# Fitting a helical minibinder to CheW

A phenylalanine on a surface loop is the landmark of this site on CheW, a chemotaxis protein from Nitrospirota. Our binder is a 68-residue miniprotein that meets the site with two helices.

Target sequence: MDKTETASKSDSLLAEVKSLRGRRQIVDVEEKTVKLVIFSLDDNMFAFYGDFIKEILQSLKVFFVPGCPDFIVGVINIRGDIESVLDIRGFLGCAPKNYGTDITLQKNNRIVIGQTDDFKSGIVVDSVVDVLDVSVHSIKASTAAISGALKDFAIGEFLYSDKNVIILDFNKIPDKL

Starting binder sequence: MEEEIEELLEKLKDLIQETMDRIDEEEERGNEEAVAILYETLRMYVQDYFILRRIYRRVRRRRRRRRR

In silico complex, binder last:
């Protein structure tokens, strides 16, 4: 009896197993993804879904508008369009920040411009941590431990380098204005 | 009506930009009194602009729904 035939059958089976492993990896790569814009406010990390974010600005002068509520930092001119700039800390249950009349002097600050069909505004953040595509399966539902003002905005959680990121619903921002 | 609102929005954006430019100029000159007056002018134009922009978006939504 020719042992070459038996060894050939074993090699064929092993090749099929390796092919299935490779195909499984290809399927995992094809998983649906979503873009997150991750930013910091104080010691906390938050995100918006990237579909709402039009651009991220730096080095722009924000013009203070006297008599506005504290969460309105001021206004900016973006290529002929006038947009408000908001500090959302108070909406999230954090202490508001006083930016003064010349926010462009803050080296690390960024203004994240978000837009829906009915609303457009800038959100001043301490920094933009990352902009990345993640598997939709890596996003977990918000926990019941989220309470107070933050509960109104949180729509998911994501683990970024072992740190929790709370995903916020940009559509809820107009509700607080 | 929609075209009239668009025209007024453009005029307000121009006024806001001119006021911002004047603030920058007077700040460079150190004219604190002019800067304070200009910031009050800016406040008025910005308030009008955002009120009118809100009205404009409502008018556009109503026209889109009526065409159905």
């Amino acid at each position: 009896m020719d042992k070459t035939e038996t060894a050939s059958k074993s090699d064929s089976l092993l090749a099929e197993v390796k092919s299935l492993r490779g195909r499984r990896q290809i399927v995992d790569v094809e998983e649906k993804t979503v873009k997150l814009v991750i930013f910091s406010l104080d010691d906390n990390m938050f995100a918006f879904y990237g579909d709402f974010i039009k651009e991220i600005l730096q080095s722009l002068k924000v013009f203070f508008v006297p008599g506005c509520p504290d969460f309105i930092v001021g206004v900016i001119n973006i290529r002929g369009d006038i947009e408000s700039v908001l500090d959302i800390r108070g909406f999230l249950g954090c202490a508001p920040k006083n930016y003064g009349t010349d926010i462009t002097l803050q080296k690390n600050n960024r203004i994240v411009i978000g837009q829906t069909d009915d609303f457009k505004s800038g959100i001043v953040v301490d920094s933009v941590v990352d902009v990345l595509d993640v598997s939709v399966h890596s996003i977990k539902a918000s926990t019941a431990a989220i309470s107070g003002a933050l509960k109104d905005f949180a729509i998911g959680e994501f683990l970024y380098s072992d740190k929790n990121v709370i995903i916020l619903d940009f559509n809820k921002i107009p509700d607080k204005l | 009506m929609e075209e009239e609102i668009e025209e007024l929005l453009e005029k307000l954006k121009d006024l806001i930009q001119e006021t911002m430019d004047r603030i920058d100029e007077e700040e460079e000159r150190g004219n604190e009194e002019a800067v304070a007056i200009l910031y009050e002018t800016l406040r008025m134009y910005v308030q009008d602009y955002f009120i009118l922009r809100r009205i404009y978006r409502r008018v556009r939504r109503r026209r889109r729904r009526r065409r159905r």

At the start, the target's Phe63 lies among binder residues Met20, Ile23, Asp24, Tyr39 and Leu42. Both helices also cover the target's Val75 and Ile82, which sit on strands, while charged binder side chains pair with its Lys61, Asp81, Glu83 and Asp118. Every structure and effect described here comes from computation, not measurement.

## Round 1: Arg43Glu + Tyr49Phe

In the prediction, Arg43Glu + Tyr49Phe appears to compromise binding. On the binder's second helix, Arg43 originally rests against the target's Val65 and Pro66, and Tyr49 against its Ile82. Glutamate shortens the first side chain and reverses its charge, while phenylalanine removes a hydroxyl from the second. The variant cannot be placed reliably, so the cause is unresolved. The starting design stays.

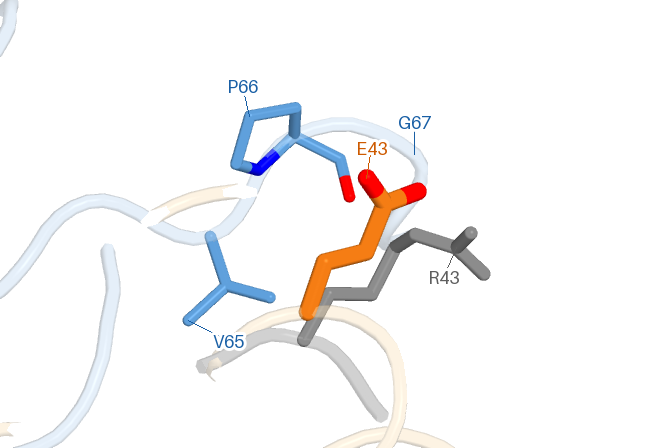
Arg43Glu, with the old side chain gray, the new one orange, and target residues Val65, Pro66 and Gly67 blue. Here and below, any dashes link polar atoms that lie close in one sampled model; the discussion ignores those that don't recur across predictions.

## Round 2: Tyr39Trp + Arg43Phe

If the binder undergoes Tyr39Trp + Arg43Phe, its complex is predicted to form far less readily. Tyr39 and Arg43 normally line the target loop from Phe63 to Pro66. Two bulky new rings may crowd that loop, although no dependable structure emerges to confirm this. Neither is kept.

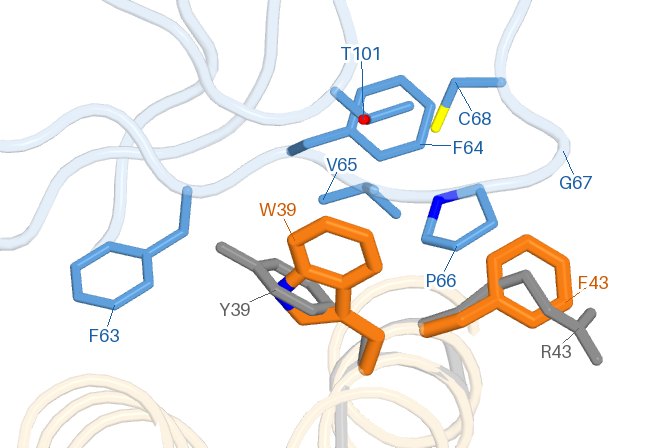
Tyr39Trp + Arg43Phe beside the target loop from Phe63 to Cys68.

## Round 3: Glu27Leu + Arg53Leu

The Glu27Leu + Arg53Leu variant is modelled as a worse binder than the best design so far. Glu27, on the first helix, forms a salt bridge with the target's Lys61. Arg53, on the second, pairs with target Glu83 and hydrogen-bonds to the backbone of Ile82 and Lys120. A leucine side chain can do none of this, a plausible explanation even though the variant's placement is uncertain. Both changes are dropped.

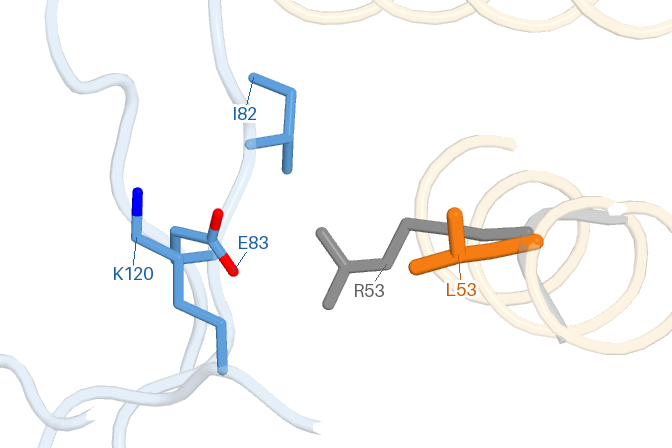
Arg53Leu near target Ile82, Glu83 and Lys120, with the variant laid onto the earlier design's pose.

## Round 4: Gln17Ala + Gln47Leu

Gln17Ala + Gln47Leu is expected to improve binding greatly. On the first helix, Gln17 hydrogen-bonds to the target's Asn77, which Ala17 only grazes. Position 47, on the second, has no stable target contact before or after. The contacts therefore do not explain the gain. Alanine and leucine both favor helices, which may help, but neither can be credited alone. Both are carried forward.

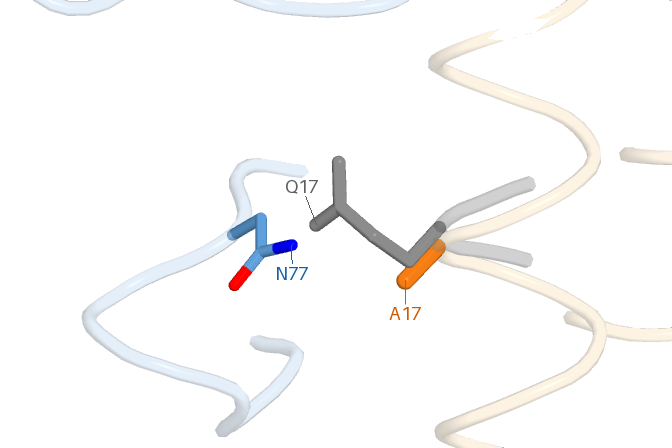
Gln17Ala beside target Asn77.

## Round 5: Lys13Arg + Asp24Pro

Introduced into the first helix, Lys13Arg + Asp24Pro lowers the predicted affinity. The salt bridges from Lys13 to target Asp81 and from Asp24 to target Lys61 give way to glancing contacts. The binder's Glu27 also loses Lys61, and its Tyr39 leaves target Phe63. Proline lacks the backbone hydrogen that a helix needs, so a distortion may account for these wider losses. The pair is discarded.

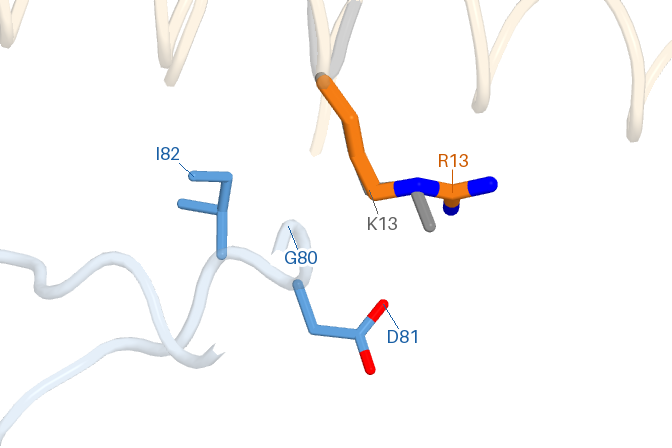
Lys13Arg beside target Gly80, Asp81 and Ile82.

## Round 6: Lys13Ser + Arg43Leu

As computed, Lys13Ser + Arg43Leu appears to compromise binding severely. Serine cannot keep the salt bridge to target Asp81 and hardly reaches Ile82. Leu43 still meets target Pro66, but gives up arginine's hydrogen bond to that backbone and its contact with Val65. Loosening both helices at once probably explains the size of the loss. Neither change is retained.

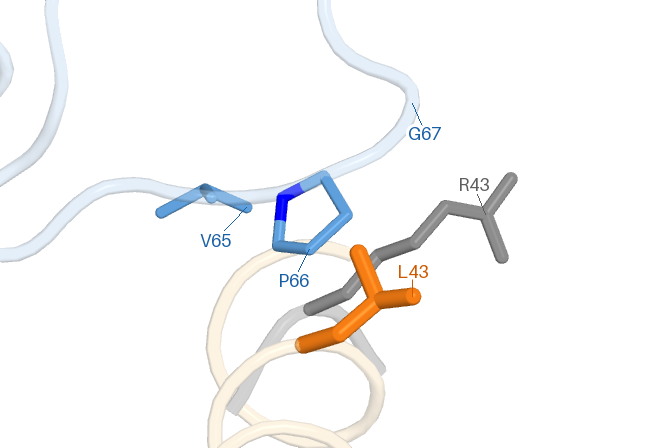
Arg43Leu beside target Val65, Pro66 and Gly67.

## Round 7: Met20His + Tyr39Val

With Met20His + Tyr39Val, the complex is expected to form much less readily. From the first helix, Met20 reaches the target's Phe63, Val75, Ile76, Asn77 and Ile82, while Tyr39 covers its Phe63, Phe64 and Pro66. A rigid, polar histidine seems ill suited to this largely hydrophobic surface, and valine lacks tyrosine's reach. No trustworthy arrangement is available to check either idea, and the variant is set aside.

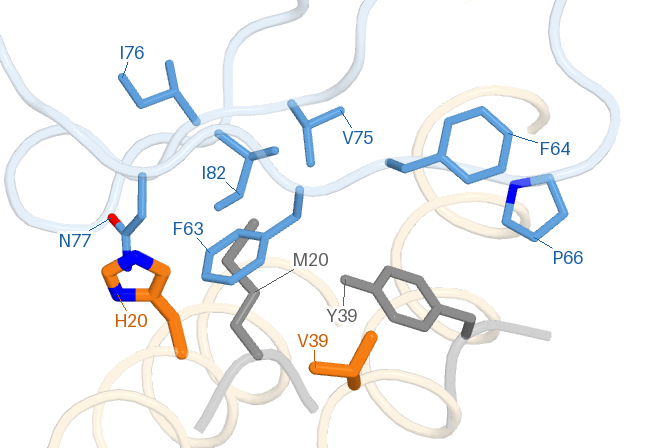
Met20His + Tyr39Val among target residues including Phe63, Phe64, Val75 and Ile82.

## Round 8: Arg57His + Arg58Leu

The Arg57His + Arg58Leu variant is predicted to bind better than the best design so far. Both positions lie late in the second helix. His57 rests against target Asp118 just as arginine does, and position 58 makes no lasting contact in either form. The contacts offer no clear reason, though thinning a dense run of positive charges could steady the helix. Both changes are adopted.

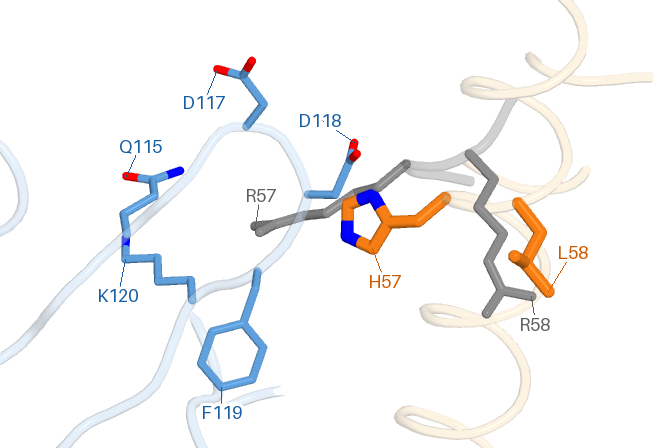
Arg57His + Arg58Leu near target Asp117, Asp118, Phe119 and Lys120.

## Round 9: Asp14Gly + Phe50Leu

Asp14Gly + Phe50Leu is expected to weaken binding sharply. Phe50, midway along the second helix, lies against the target's strand residues Glu83 and Ser84, whereas the smaller leucine finds no consistent partner. Position 14 does not engage the target, but glycine there could destabilize the first helix. Either change might be responsible, and both are rejected.

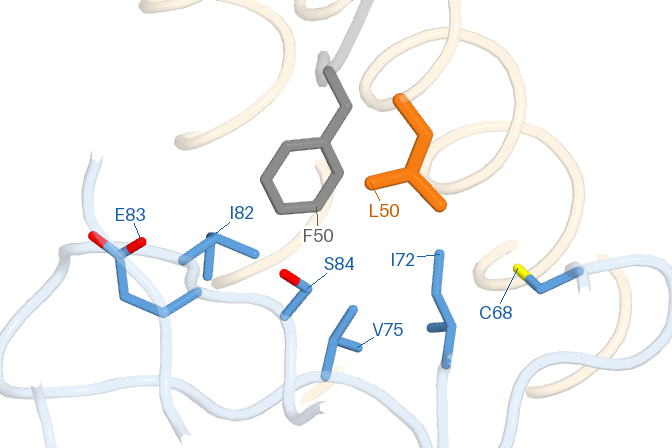
Phe50Leu among target residues including Ile72, Glu83 and Ser84.

## Round 10: His57Arg + Arg61Tyr

Introducing His57Arg + Arg61Tyr gives a reduced computed affinity. The restored Arg57 only brushes the target loop around Asp118, where histidine sits more closely. Replacing the binder's Arg61 with tyrosine also removes a salt bridge to that aspartate. A looser hold on this loop is the likely cause, so His57 and Arg61 remain.

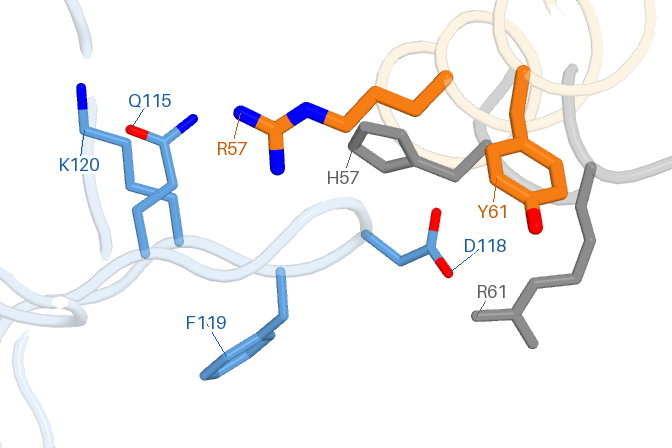
His57Arg + Arg61Tyr near target Gln115, Asp118, Phe119 and Lys120.

## Round 11: Ile16Arg + Tyr49Val

In the modelling, Ile16Arg + Tyr49Val appears to damage binding badly. Ile16 and Tyr49 approach the target's Ile82 from different helices. Arginine would bring a charge to this hydrophobic contact, and valine would cover less of it. This remains an inference, since the variant has no well-defined position on the target. Neither change goes forward.

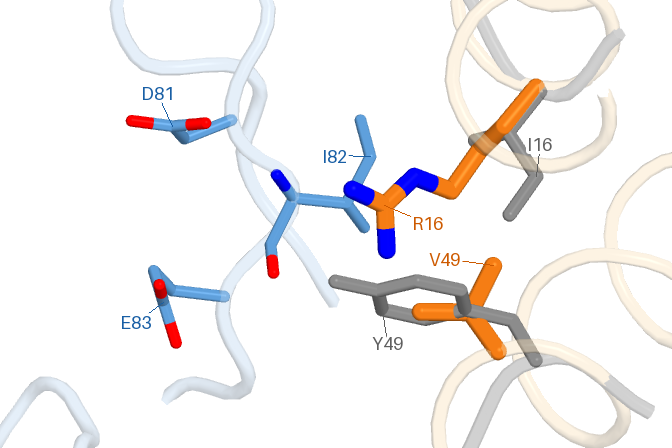
Ile16Arg + Tyr49Val near target Asp81, Ile82 and Glu83, with the variant laid onto the earlier design's pose.

## Round 12: Glu40Arg + Arg53Lys

If the second helix takes Glu40Arg + Arg53Lys, the complex is predicted to form far less readily. Lys53 keeps the salt bridge to target Glu83 but loses arginine's hydrogen bonds to the backbone of Ile82 and Lys120. This suggests that arginine's branched tip offers more than charge. However, position 40 also reverses its charge and loses a faint contact with target Pro66, so the effects cannot be separated. Both changes are dropped.

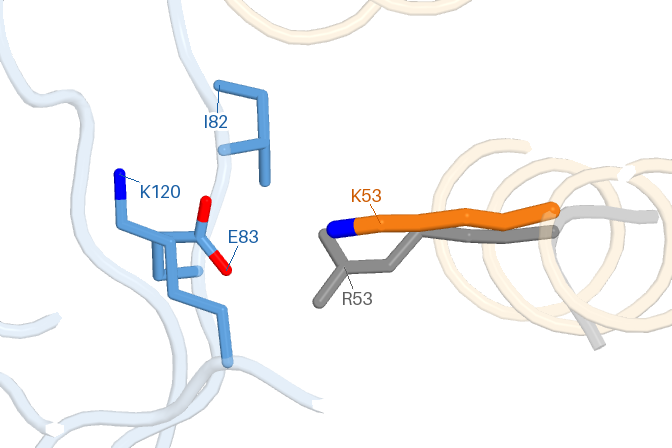
Arg53Lys beside target Ile82, Glu83 and Lys120.

## Round 13: Glu40Asp + Phe50Leu

The Glu40Asp + Phe50Leu variant is modelled as a much worse binder than the best design so far. Asp40 loses touch with target Pro66, and Leu50 merely skims the target's Cys68, Ile72 and Ser84. The binder's Met20, Arg53 and Arg61 also shed contacts, although His57 gains a hydrogen bond to the target backbone at Asp118. Phe50Leu has now fared poorly with two different partners, which implicates the missing ring without isolating it. The pair is discarded.

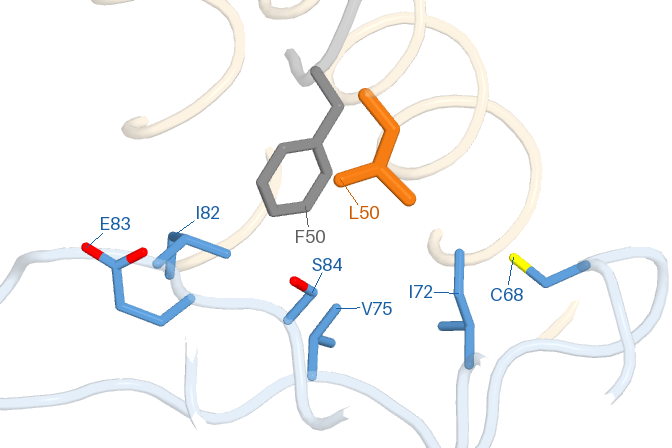
Phe50Leu among target residues including Cys68, Ile72 and Ser84.

## Round 14: Lys11Glu + Ile16Met

Lys11Glu + Ile16Met is expected to improve binding. Locally, little differs on the first helix: position 11 stays off the interface, and Met16 meets target Ile82 as isoleucine does. Yet the whole binder shifts. Its Ala17, Asp24 and Leu42 gain contact with the target's Ile82, Phe63 and Val65, respectively. Meanwhile Lys13 loses its salt bridge to target Asp81, Arg43 leaves target Pro66, and Val46 leaves target Val75.

Flexible methionine may permit this new seating, but the charge reversal could also contribute. Both changes are carried forward.

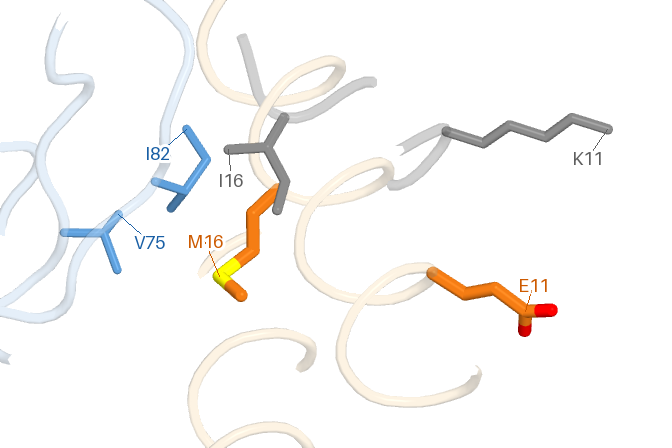
Lys11Glu + Ile16Met with target Val75 and Ile82.

## Round 15: Leu42Val + His57Val

Introduced into the second helix, Leu42Val + His57Val greatly reduces the predicted affinity. Leu42 spans the target's Phe63, Val65 and Val75, but the shorter valine scarcely reaches Phe63. His57 now lies against target Pro174 and hydrogen-bonds to Asp175. Val57 touches the target's Asp118, Phe119 and Pro174 but cannot supply that bond. New polar contacts from the binder's Arg53 apparently do not compensate, and neither change is kept.

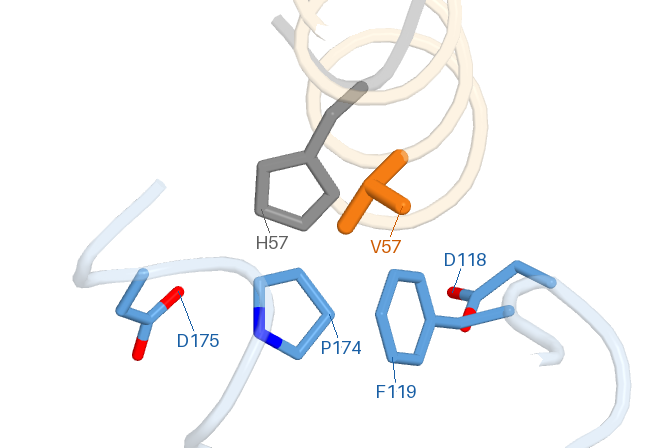
His57Val among target Asp118, Phe119, Pro174 and Asp175.

## Round 16: Leu47Gly + His57Trp

In the prediction, Leu47Gly + His57Trp appears to compromise binding heavily. Leu47 by now touches target Cys68, a contact that glycine removes while probably loosening the helix. Tryptophan leaves the target's Pro174 and Asp175 for its Asp118 and Phe119. The binder shifts again, regaining some earlier contacts but drawing Met20 away from target Ile76 and Asn77. Both changes are rejected.

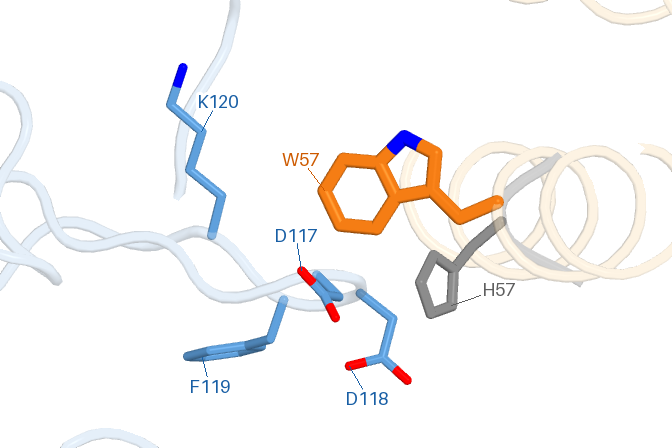
His57Trp near target Asp117, Asp118, Phe119 and Lys120, with the old binder laid onto the new pose.

## The resulting design

The best design overall comes from round 14 and carries Lys11Glu + Ile16Met + Gln17Ala + Gln47Leu + Arg57His + Arg58Leu. Its interface is modelled with confidence, and it is predicted to bind far better than the starting design.

Final binder sequence: MEEEIEELLEELKDLMAETMDRIDEEEERGNEEAVAILYETLRMYVLDYFILRRIYHLVRRRRRRRRR

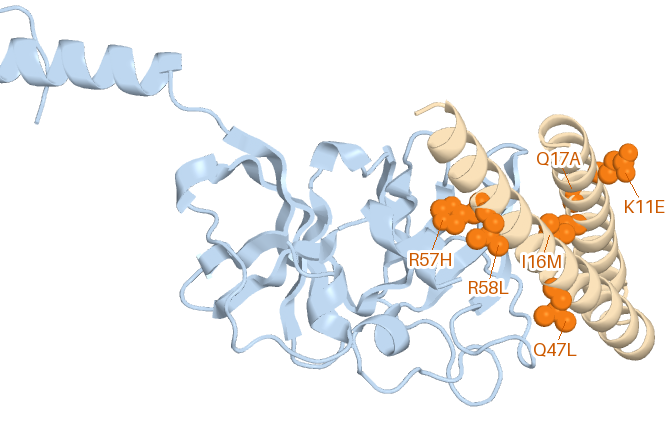
The whole final complex, with the target pale blue, the binder pale orange, and side chains that differ from the start as orange spheres.

## What CheW wants from a binder

The predictions favor a hydrophobic center built from side chains with reach. The binder's Met20 and Leu42 span the target's Phe63 and Val75, with Ile23 and Tyr39 also enclosing Phe63. Met16 and a small Ala17 sit against target Ile82, and Leu47 meets target Cys68. An aromatic Phe50 lies among the target's Phe71, Ile72, Ser84, Leu86 and Leu177.

Around this center, they favor complementary polar groups. The binder's acidic Asp24 and Glu27 face target Lys61. Its Arg53, Arg60 and Arg64 engage target Asp118, while His57 and Arg61 engage target Asp175. The long, basic Lys13 and Arg43 lie along the target's Ile82 and Val65, respectively.

The predictions disfavor smaller side chains at binder positions 42 and 50, polar or charged ones at 16 and 20, and proline or glycine within the helices. Every variant that replaces Lys13, Arg43, Arg53 or His57 also fares worse. Because all changes come in pairs, these preferences are inferences about single positions, and they await experiment.